Side chains at the interface between a minibinder and a lasso peptide B2 protein

The surface covered by this 66-residue minibinder lay across several strands of the lasso peptide biosynthesis B2 protein from Streptomyces, along with the neighbouring helices and loops. It offered leucine and valine side chains to pack against, stretches of small alanine and glycine residues, and exposed backbone groups available for hydrogen bonding. All structures and binding effects described here were computed, not measured.

Target sequence: MAERDTTDPAPPLLVRALAAAALAVAVPAHRLPLRRLVRTIQTLEGLPEANADFARQVHRAVLAVRPAWWGGRLACMEVSLATVIALGLCGRRAHWVLGARALPNEAHAWVQGQGYVLGLEENDPVRPWTAVLITPHHPHE

Starting binder sequence: SIFEELEESAKKPGSRPDLYLGVGYSYIYKKSPSESERKEALKRARDLYKETGDEDLIFLFNYPFN

Predicted structure:
């Protein structure tokens, strides 16, 4: 798959280093029991939500430092977890999401917040993605 | 069948295919308008749990949807 953001400025070196560290954690962490992942990410609920520009920058940094053979949607769980971890290290939260869509039925992991969805193909109104699990979540929302 | 499509899509490299199967089965169970599809999704998830012992399946099916 071609590099989608080649026209954007490269993320700063410090952000790429943070993303690399987050990815190094996310690779083993994605194999943990789901309940542990969800509970750990839920502890971030008290942090302010990452704004869209910063969340996109961190996500791009994760994409830039990932192994080249992860092109496309390979390792979406590792990439999405790395993005959430990197934002958390900066004192910000974003929602980690597992979801699916119909026809064909498929499952995916991604990151979302106000004004951004990271790691999904959007703009398919015939086949919208539906979240099955979102963390952090707020039971009263 | 939608289950064959889901099971084939879950084979993508670098992922936890049993987790993605669980996500898909949970989606079908909670959203399909067909009672037979909902029952089949639950059956397949239950069979997968028996085969793997993966508590994530129970967690997913009990997780609040919406």
């Amino acid at each position: 798959m071609a590099e989608r953001d080649t026209t954007d400025p490269a993320p700063p070196l410090l952000v790429r280093a943070l993303a690399a560290a987050a990815l190094a954690v996310a690779v083993p962490a994605h194999r943990l029991p789901l309940r542990r992942l969800v509970r750990t990410i839920q502890t971030l609920e008290g942090l302010p939500e990452a704004n869209a520009d910063f969340a996109r920058q961190v996500h791009r940094a994760v994409l830039a430092v990932r192994p080249a053979w992860w092109g496309g949607r390979l390792a979406c769980m590792e990439v999405s977890l790395a993005t959430v971890i990197a934002l958390g290290l900066c004192g910000r939260r974003a929602h980690w999401v597992l979801g699916a869509r119909a026809l064909p039925n498929e499952a995916h992991a991604w990151v979302q917040g106000q004004g951004y969805v990271l790691g999904l193909e959007e703009n398919d109104p015939v086949r919208p993605w539906t979240a099955v699990l979102i963390t952090p979540h707020h039971p009263h929302e | 069948s939608i289950f064959e499509e889901l099971e084939e899509s879950a084979k993508k490299p670098g992922s936890r295919p049993d987790l993605y199967l669980g996500v898909g089965y949970s989606y079908i169970y909670k959203k399909s308008p067909s009672e037979s599809e909902r029952k089949e999704a639950l059956k397949r998830a239950r069979d997968l749990y028996k085969e793997t012992g993966d508590e994530d399946l129970i967690f997913l099916f009990n997780y609040p949807f919406n």

In the starting design, binder helix 1 lay against target P104, N105 and E106, while helix 2 laid V23 and Y27 across the strands. Binder R16, D56 and F59 met the target region from H30 to V38, and binder Y63 and F65 followed the stretch from target T130 to H137. This design served as the first baseline, meaning the best design so far, from which each mutant was made and against which it was judged.

Predicted affinity fell with R16P+D56Q+Y63F. All three original side chains had formed hydrogen bonds: R16 to the backbone of target H30 and L32, D56 to that of L34, and Y63 to H137 and the I134 backbone. The mutant could not be placed reliably, so its contacts were unknown. Removing the arginine's donors and the tyrosine's hydroxyl may have contributed.

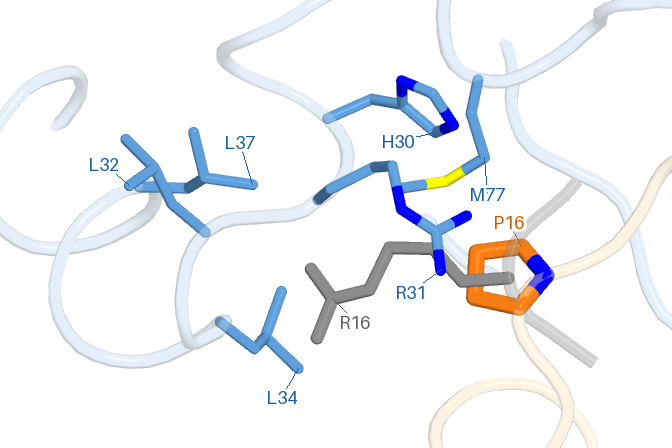
R16P near target H30, R31 and L32, with the old side chain in gray, the new one in orange and target residues in blue. Each close-up shows one of several predicted models, with close polar atoms joined by dashes; the description keeps to bonds found in a majority of the models.

D56E+Y63R+P64E scored below the baseline. The longer E56 left target P33 and L34 for a salt bridge with R39. In the binder's tail, R63 touched target H137 without the tyrosine's hydrogen bonds, and E64 rested against target I134. The whole binder shifted, suggesting that the new contacts were a poor exchange for the backbone bonds that had positioned it.

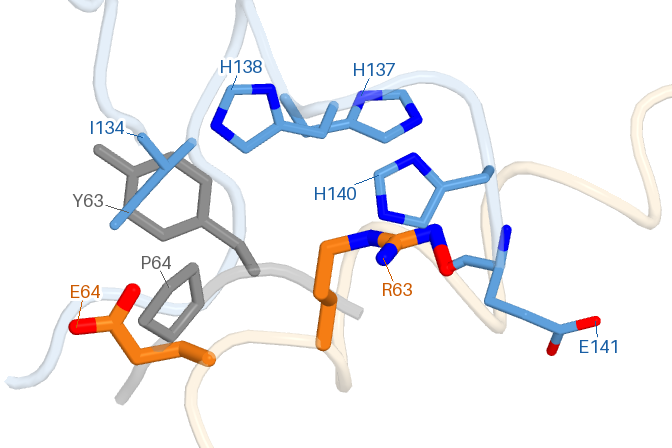
Y63R and P64E near target I134 and H137, with the old binder superimposed on the new pose.

E5F+S9L+Y27L was predicted to destabilize the complex. Binder E5 had rested on target P104, S9 had only grazed N105 and E106, and Y27 had covered A100 to A102 and T130. No dependable pose emerged for the mutant, leaving the lost ring and the extra hydrophobic bulk on helix 1 as possible causes.

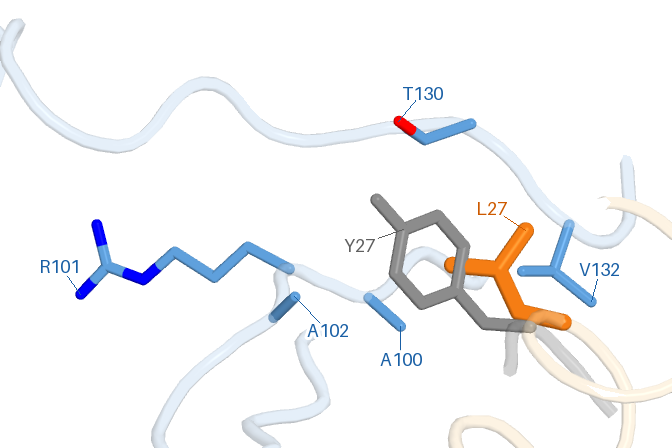
Y27L beside target A100, R101, A102 and T130.

With R16A+Y27H, predicted affinity decreased. Alanine made no lasting contact where the loop arginine had bonded to target H30 and L32, and nearby binder L19 slipped off target L34 and L98. H27 preserved most of the tyrosine's packing but missed target A102. Both sites lost contact, so either could have been responsible.

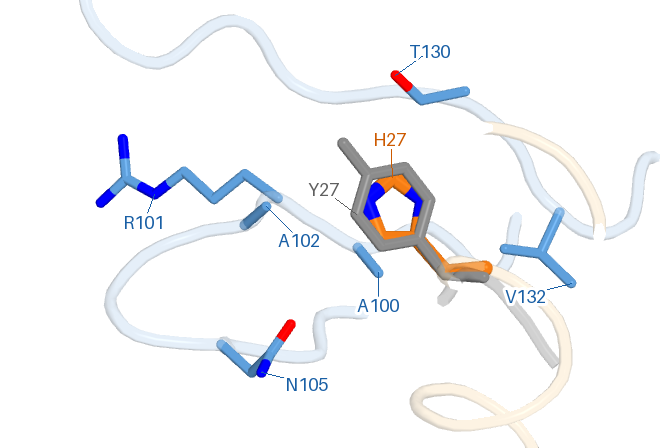
Y27H near target A100, R101, A102 and T130.

R16K+D56G+F65G was inferior by the score. Lysine kept the bond to the target H30 backbone but not to L32, perhaps because an amine cannot span acceptors as arginine's broad guanidinium group can. The glycines gave up the bond to target L34 and the packing on T130 and V132. A new salt bridge from binder E55 to target R35 apparently did not compensate.

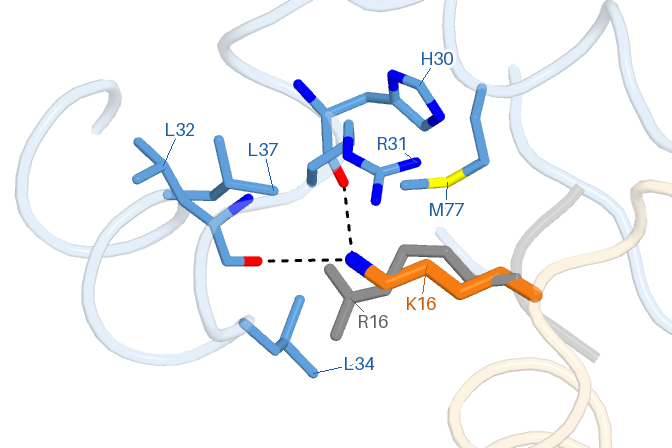
R16K beside target H30, R31 and L32.

Predicted affinity rose sharply with I2P+Y27F+K30R, which became the baseline. On helix 2, K30 had made no lasting contact, whereas R30 hydrogen-bonded to the backbone of target V132. F27 covered the same residues as the tyrosine, suggesting that the hydroxyl was dispensable. P2 settled against target N105, which I2 had only brushed, and binder E5 and Y20 gained bonds to the backbone of target N105 and A107, respectively. Better engagement of the target backbone was a plausible explanation, though no substitution could be credited alone.

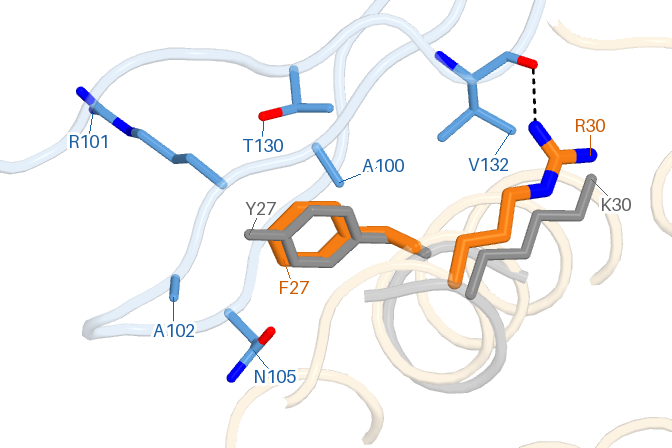
Y27F and K30R with target A100, R101, T130 and V132.

P2F+D56L scored far below this new baseline. F2 contacted target L103 and N105, but binder E5 lost its bond to the N105 backbone. On helix 4, L56 packed against target L34 and R35 without the aspartate's hydrogen bond. Leucine resembles aspartate in shape, but its side chain cannot accept such a bond, which may have mattered even beside a hydrophobic patch.

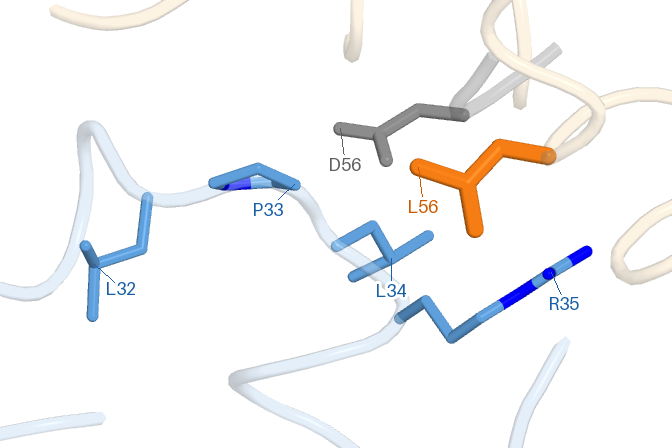
D56L next to target P33, L34 and R35.

P13L+S15E+R16H lowered predicted affinity. L13, like the proline, only skimmed target L74. In the following loop, S15 had bonded to target E78, whereas E15 bonded to H30, possibly steered away by the like charge. The shorter H16 held target H30 but no longer reached L32 or M77, and binder L60 and F65 lost some packing on the strands.

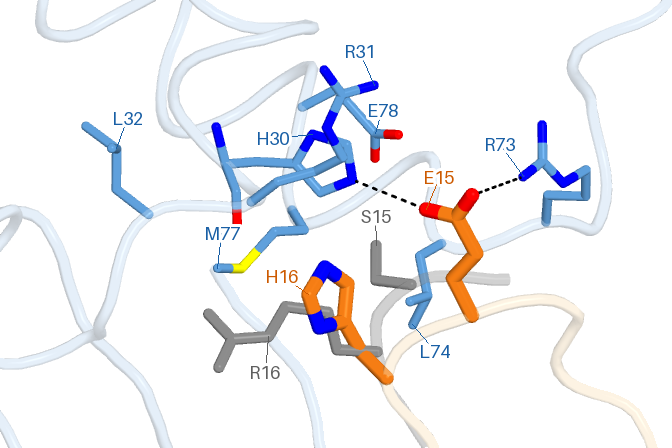
R16H and S15E near target H30, L32, M77 and E78.

Y20V+F59E+N66W was predicted to destabilize the complex severely. V20 still touched target A107 but lost the tyrosine's bond to its backbone. E59 formed a salt bridge with target R35 while abandoning L34 and V38, which the phenylalanine had covered. W66 stayed as peripheral as the asparagine. Stripping two aromatic rings from the interface probably outweighed the new charge pair.

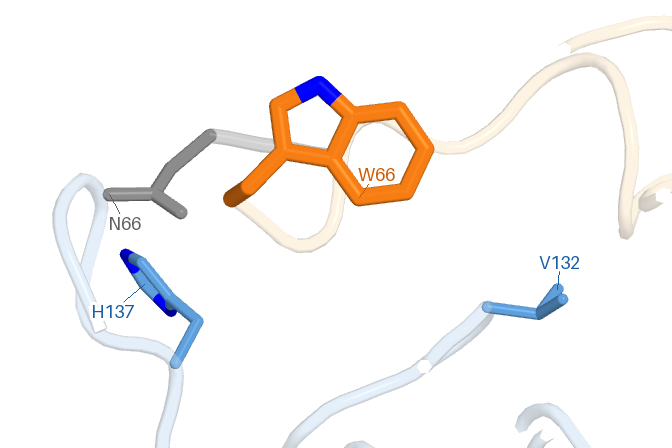
N66W near target V132 and H137, with the old binder superimposed on the new pose.

For G24P+F27E, predicted affinity fell steeply. P24 packed against target A107, which glycine had scarcely reached, but proline within a helix tends to distort it. E27 lost target R101 and A102 and brought a charge up against A100, T130 and V132, a largely nonpolar patch. Binder P2 and E5 also lost contacts, suggesting that the disturbance spread to helix 1.

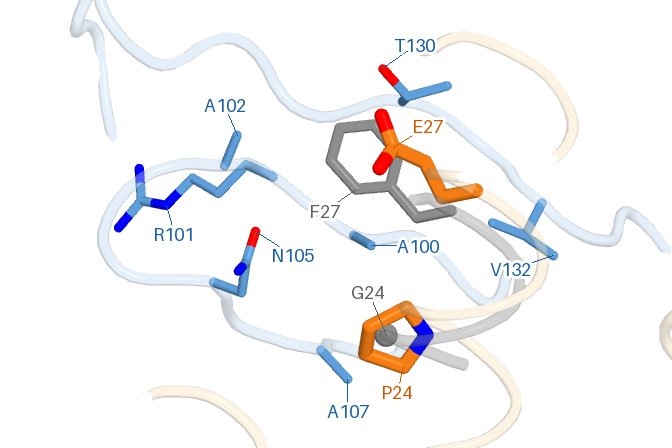
F27E and G24P among target A100, A107, T130 and V132.

G14Y+D56W+N66Y was far inferior by the score. Y14 found no steady partner where glycine had grazed target L74, while the formerly peripheral position 66 now packed on target V132. W56 spread over target L34, R35 and V38 but lacked the aspartate's bond to the backbone. As with leucine there, hydrophobic contact seemed a poor replacement, although losses at binder P2, R16 and F65 could also have contributed.

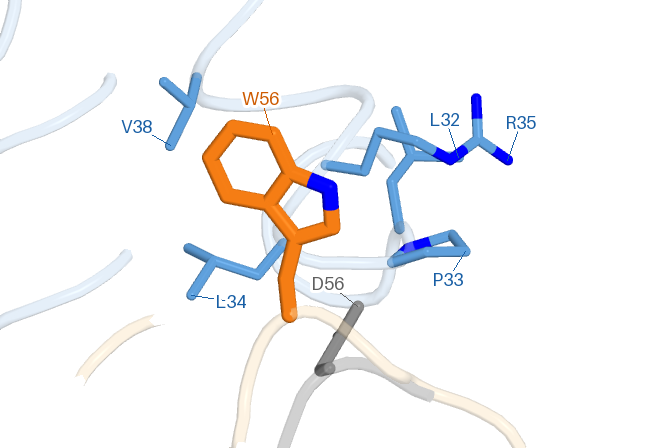
D56W beside target L34, R35 and V38.

Predicted affinity increased with P13V+P64K, and both substitutions were carried into the baseline. P13 had only brushed target L74, but V13 packed on C76 and made a backbone-to-backbone hydrogen bond with A75. Unlike proline, valine has a backbone NH and more conformational freedom, either of which might have allowed this pairing. K64 remained marginal near target H137, so the contacts pointed toward V13, though it was not tested alone. Binder E5 and S15 also gained bonds to target N105 and H30, respectively.

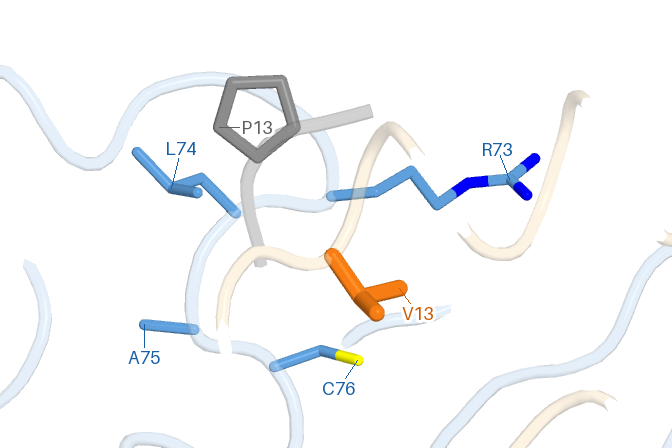
P13V near target L74, A75 and C76, with the old binder superimposed on the new pose.

P2Y+E5H+V23M scored far below the updated baseline. Y2 hardly reached target N105, where proline had packed, and H5 kept P104 but lost the glutamate's hydrogen bonds to N105. M23 retained target L98 and A107 while losing G99 and V132. Compact, branched valine may have fitted this part of the sheet better than the longer methionine.

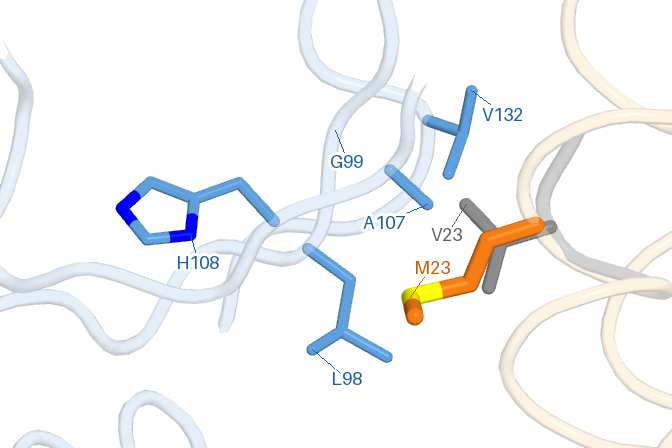
V23M among target L98, G99, A107 and V132.

A large decrease in predicted affinity followed S15Q+G24F+F27M. Q15 kept the serine's bond to target H30 but not to E78, and M27 lost the ring's contact with target R101 and A102. F24 reached target A100, R101, N105 and E106, far more than glycine had, yet binder P2 and E5 lost contacts with P104 and N105. The added ring may have crowded helix 1 away from that loop.

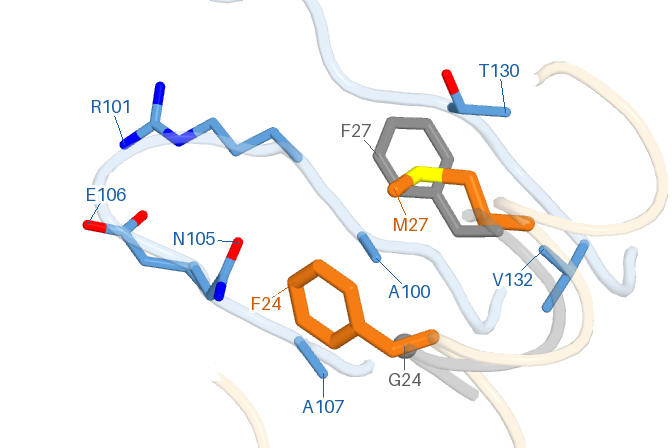
F27M and G24F with target A100, R101, N105, E106 and T130.

E5M+Y20I+F27S was predicted to destabilize the complex greatly. M5 could not reproduce the glutamate's bonds to target N105. In this baseline, Y20 had packed on target C76, A107 and H108 and bonded to the M77 backbone, whereas I20 touched only A107. S27 left the phenylalanine's patch mostly uncovered, so polar and nonpolar contacts were lost together.

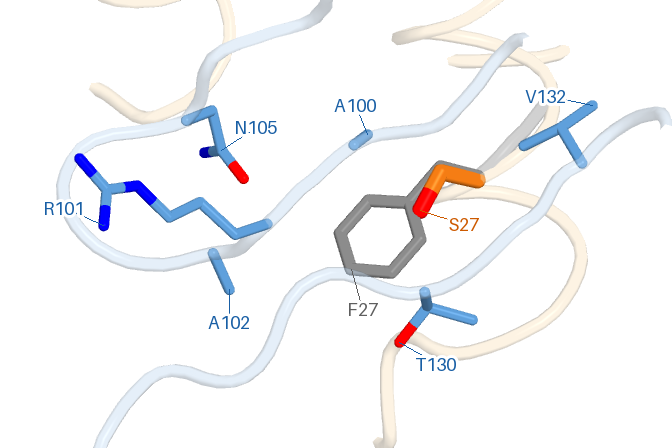
F27S near target A100, R101, A102 and V132.

E5Y+V23L+F27L scored below the baseline. Y5 lay against target P104 and N105 without the glutamate's hydrogen bonds, L23 lost target G99, and L27 lost A102. Both helix 2 positions remained hydrophobic, which hinted that side-chain shape mattered on these strands as well.

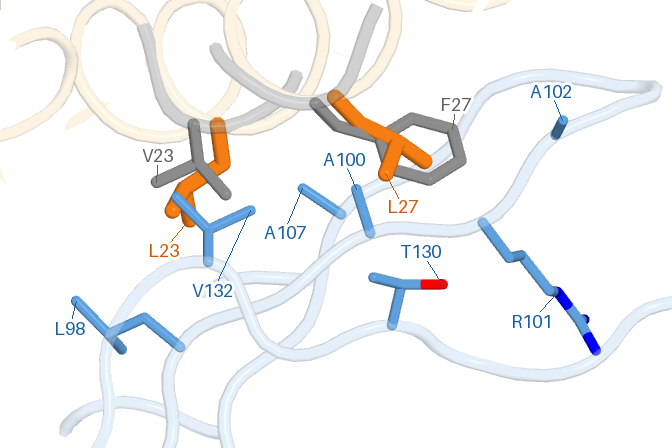
F27L and V23L with target L98, A100, A102 and A107.

With V23L+F27L alone, predicted affinity fell sharply. L23 again missed target G99, while L27 reached the same residues as phenylalanine. Binder P2, E5 and L6 lost contacts with target N105 and E106, so the leucines may have changed how the helices sat. The milder loss in the preceding mutant suggested that E5Y helped in this background, for reasons the contacts did not settle.

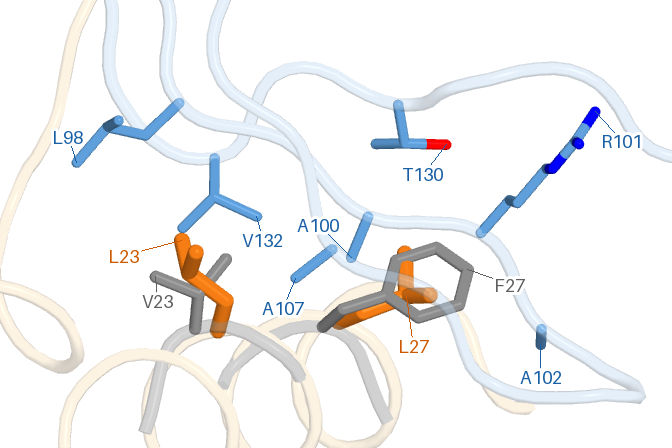
F27L and V23L near target L98, R101, T130 and V132.

L19V+Y20F was inferior to the baseline by the score. The shorter V19 withdrew from its packing on target M77. F20 added target M77 and A109 to the ring's packing but, lacking a hydroxyl, lost the bond to the M77 backbone. Binder R30 also lost its bond to target V132. Broader ring contact apparently did not repay these losses.

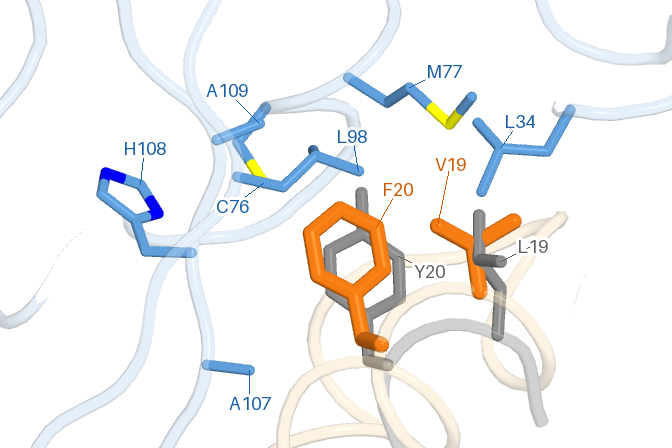
Y20F and L19V among target C76, M77, A107 and A109.

The best design overall carried I2P+P13V+Y27F+K30R+P64K. It scored far above the starting design, and its interface was predicted with confidence.

Final binder sequence: SPFEELEESAKKVGSRPDLYLGVGYSFIYRKSPSESERKEALKRARDLYKETGDEDLIFLFNYKFN

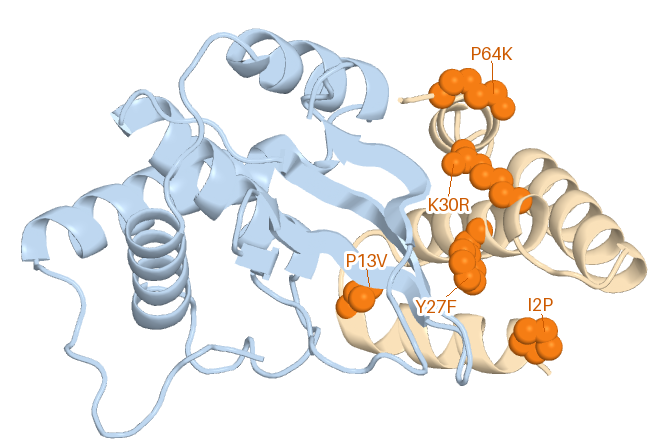
The whole final complex, with the target in pale blue, the binder in pale orange and the side chains that differ from the start as orange spheres.

Taken together, the predictions favored a binder that combined closely fitted packing with hydrogen bonds to the target's exposed backbone, although each preference was inferred from substitutions made in groups. On the polar side, they favored binder E5 at target N105, R16 at H30 and L32, Y20 at M77, R30 at V132, D56 at L34, and Y63 at I134 and H137. A small serine at binder position 15 suited target H30 and E78, and valine at 13 went with backbone pairing to target A75.

For packing, the predictions favored binder P2 against target N105, L19 against M77, a compact V23 and a flat F27 on the strands, F59 and L60 around target L34 and L133, and F65 along A131 to I134. They favored keeping glycine at binder position 24, and disfavored hydrophobic replacements for D56, shorter side chains at 16, longer ones at 23, non-aromatic residues at 27 and a negative charge at 59. Extra bulk or a new salt bridge generally scored lower when it came at the cost of a hydrogen bond to the target backbone.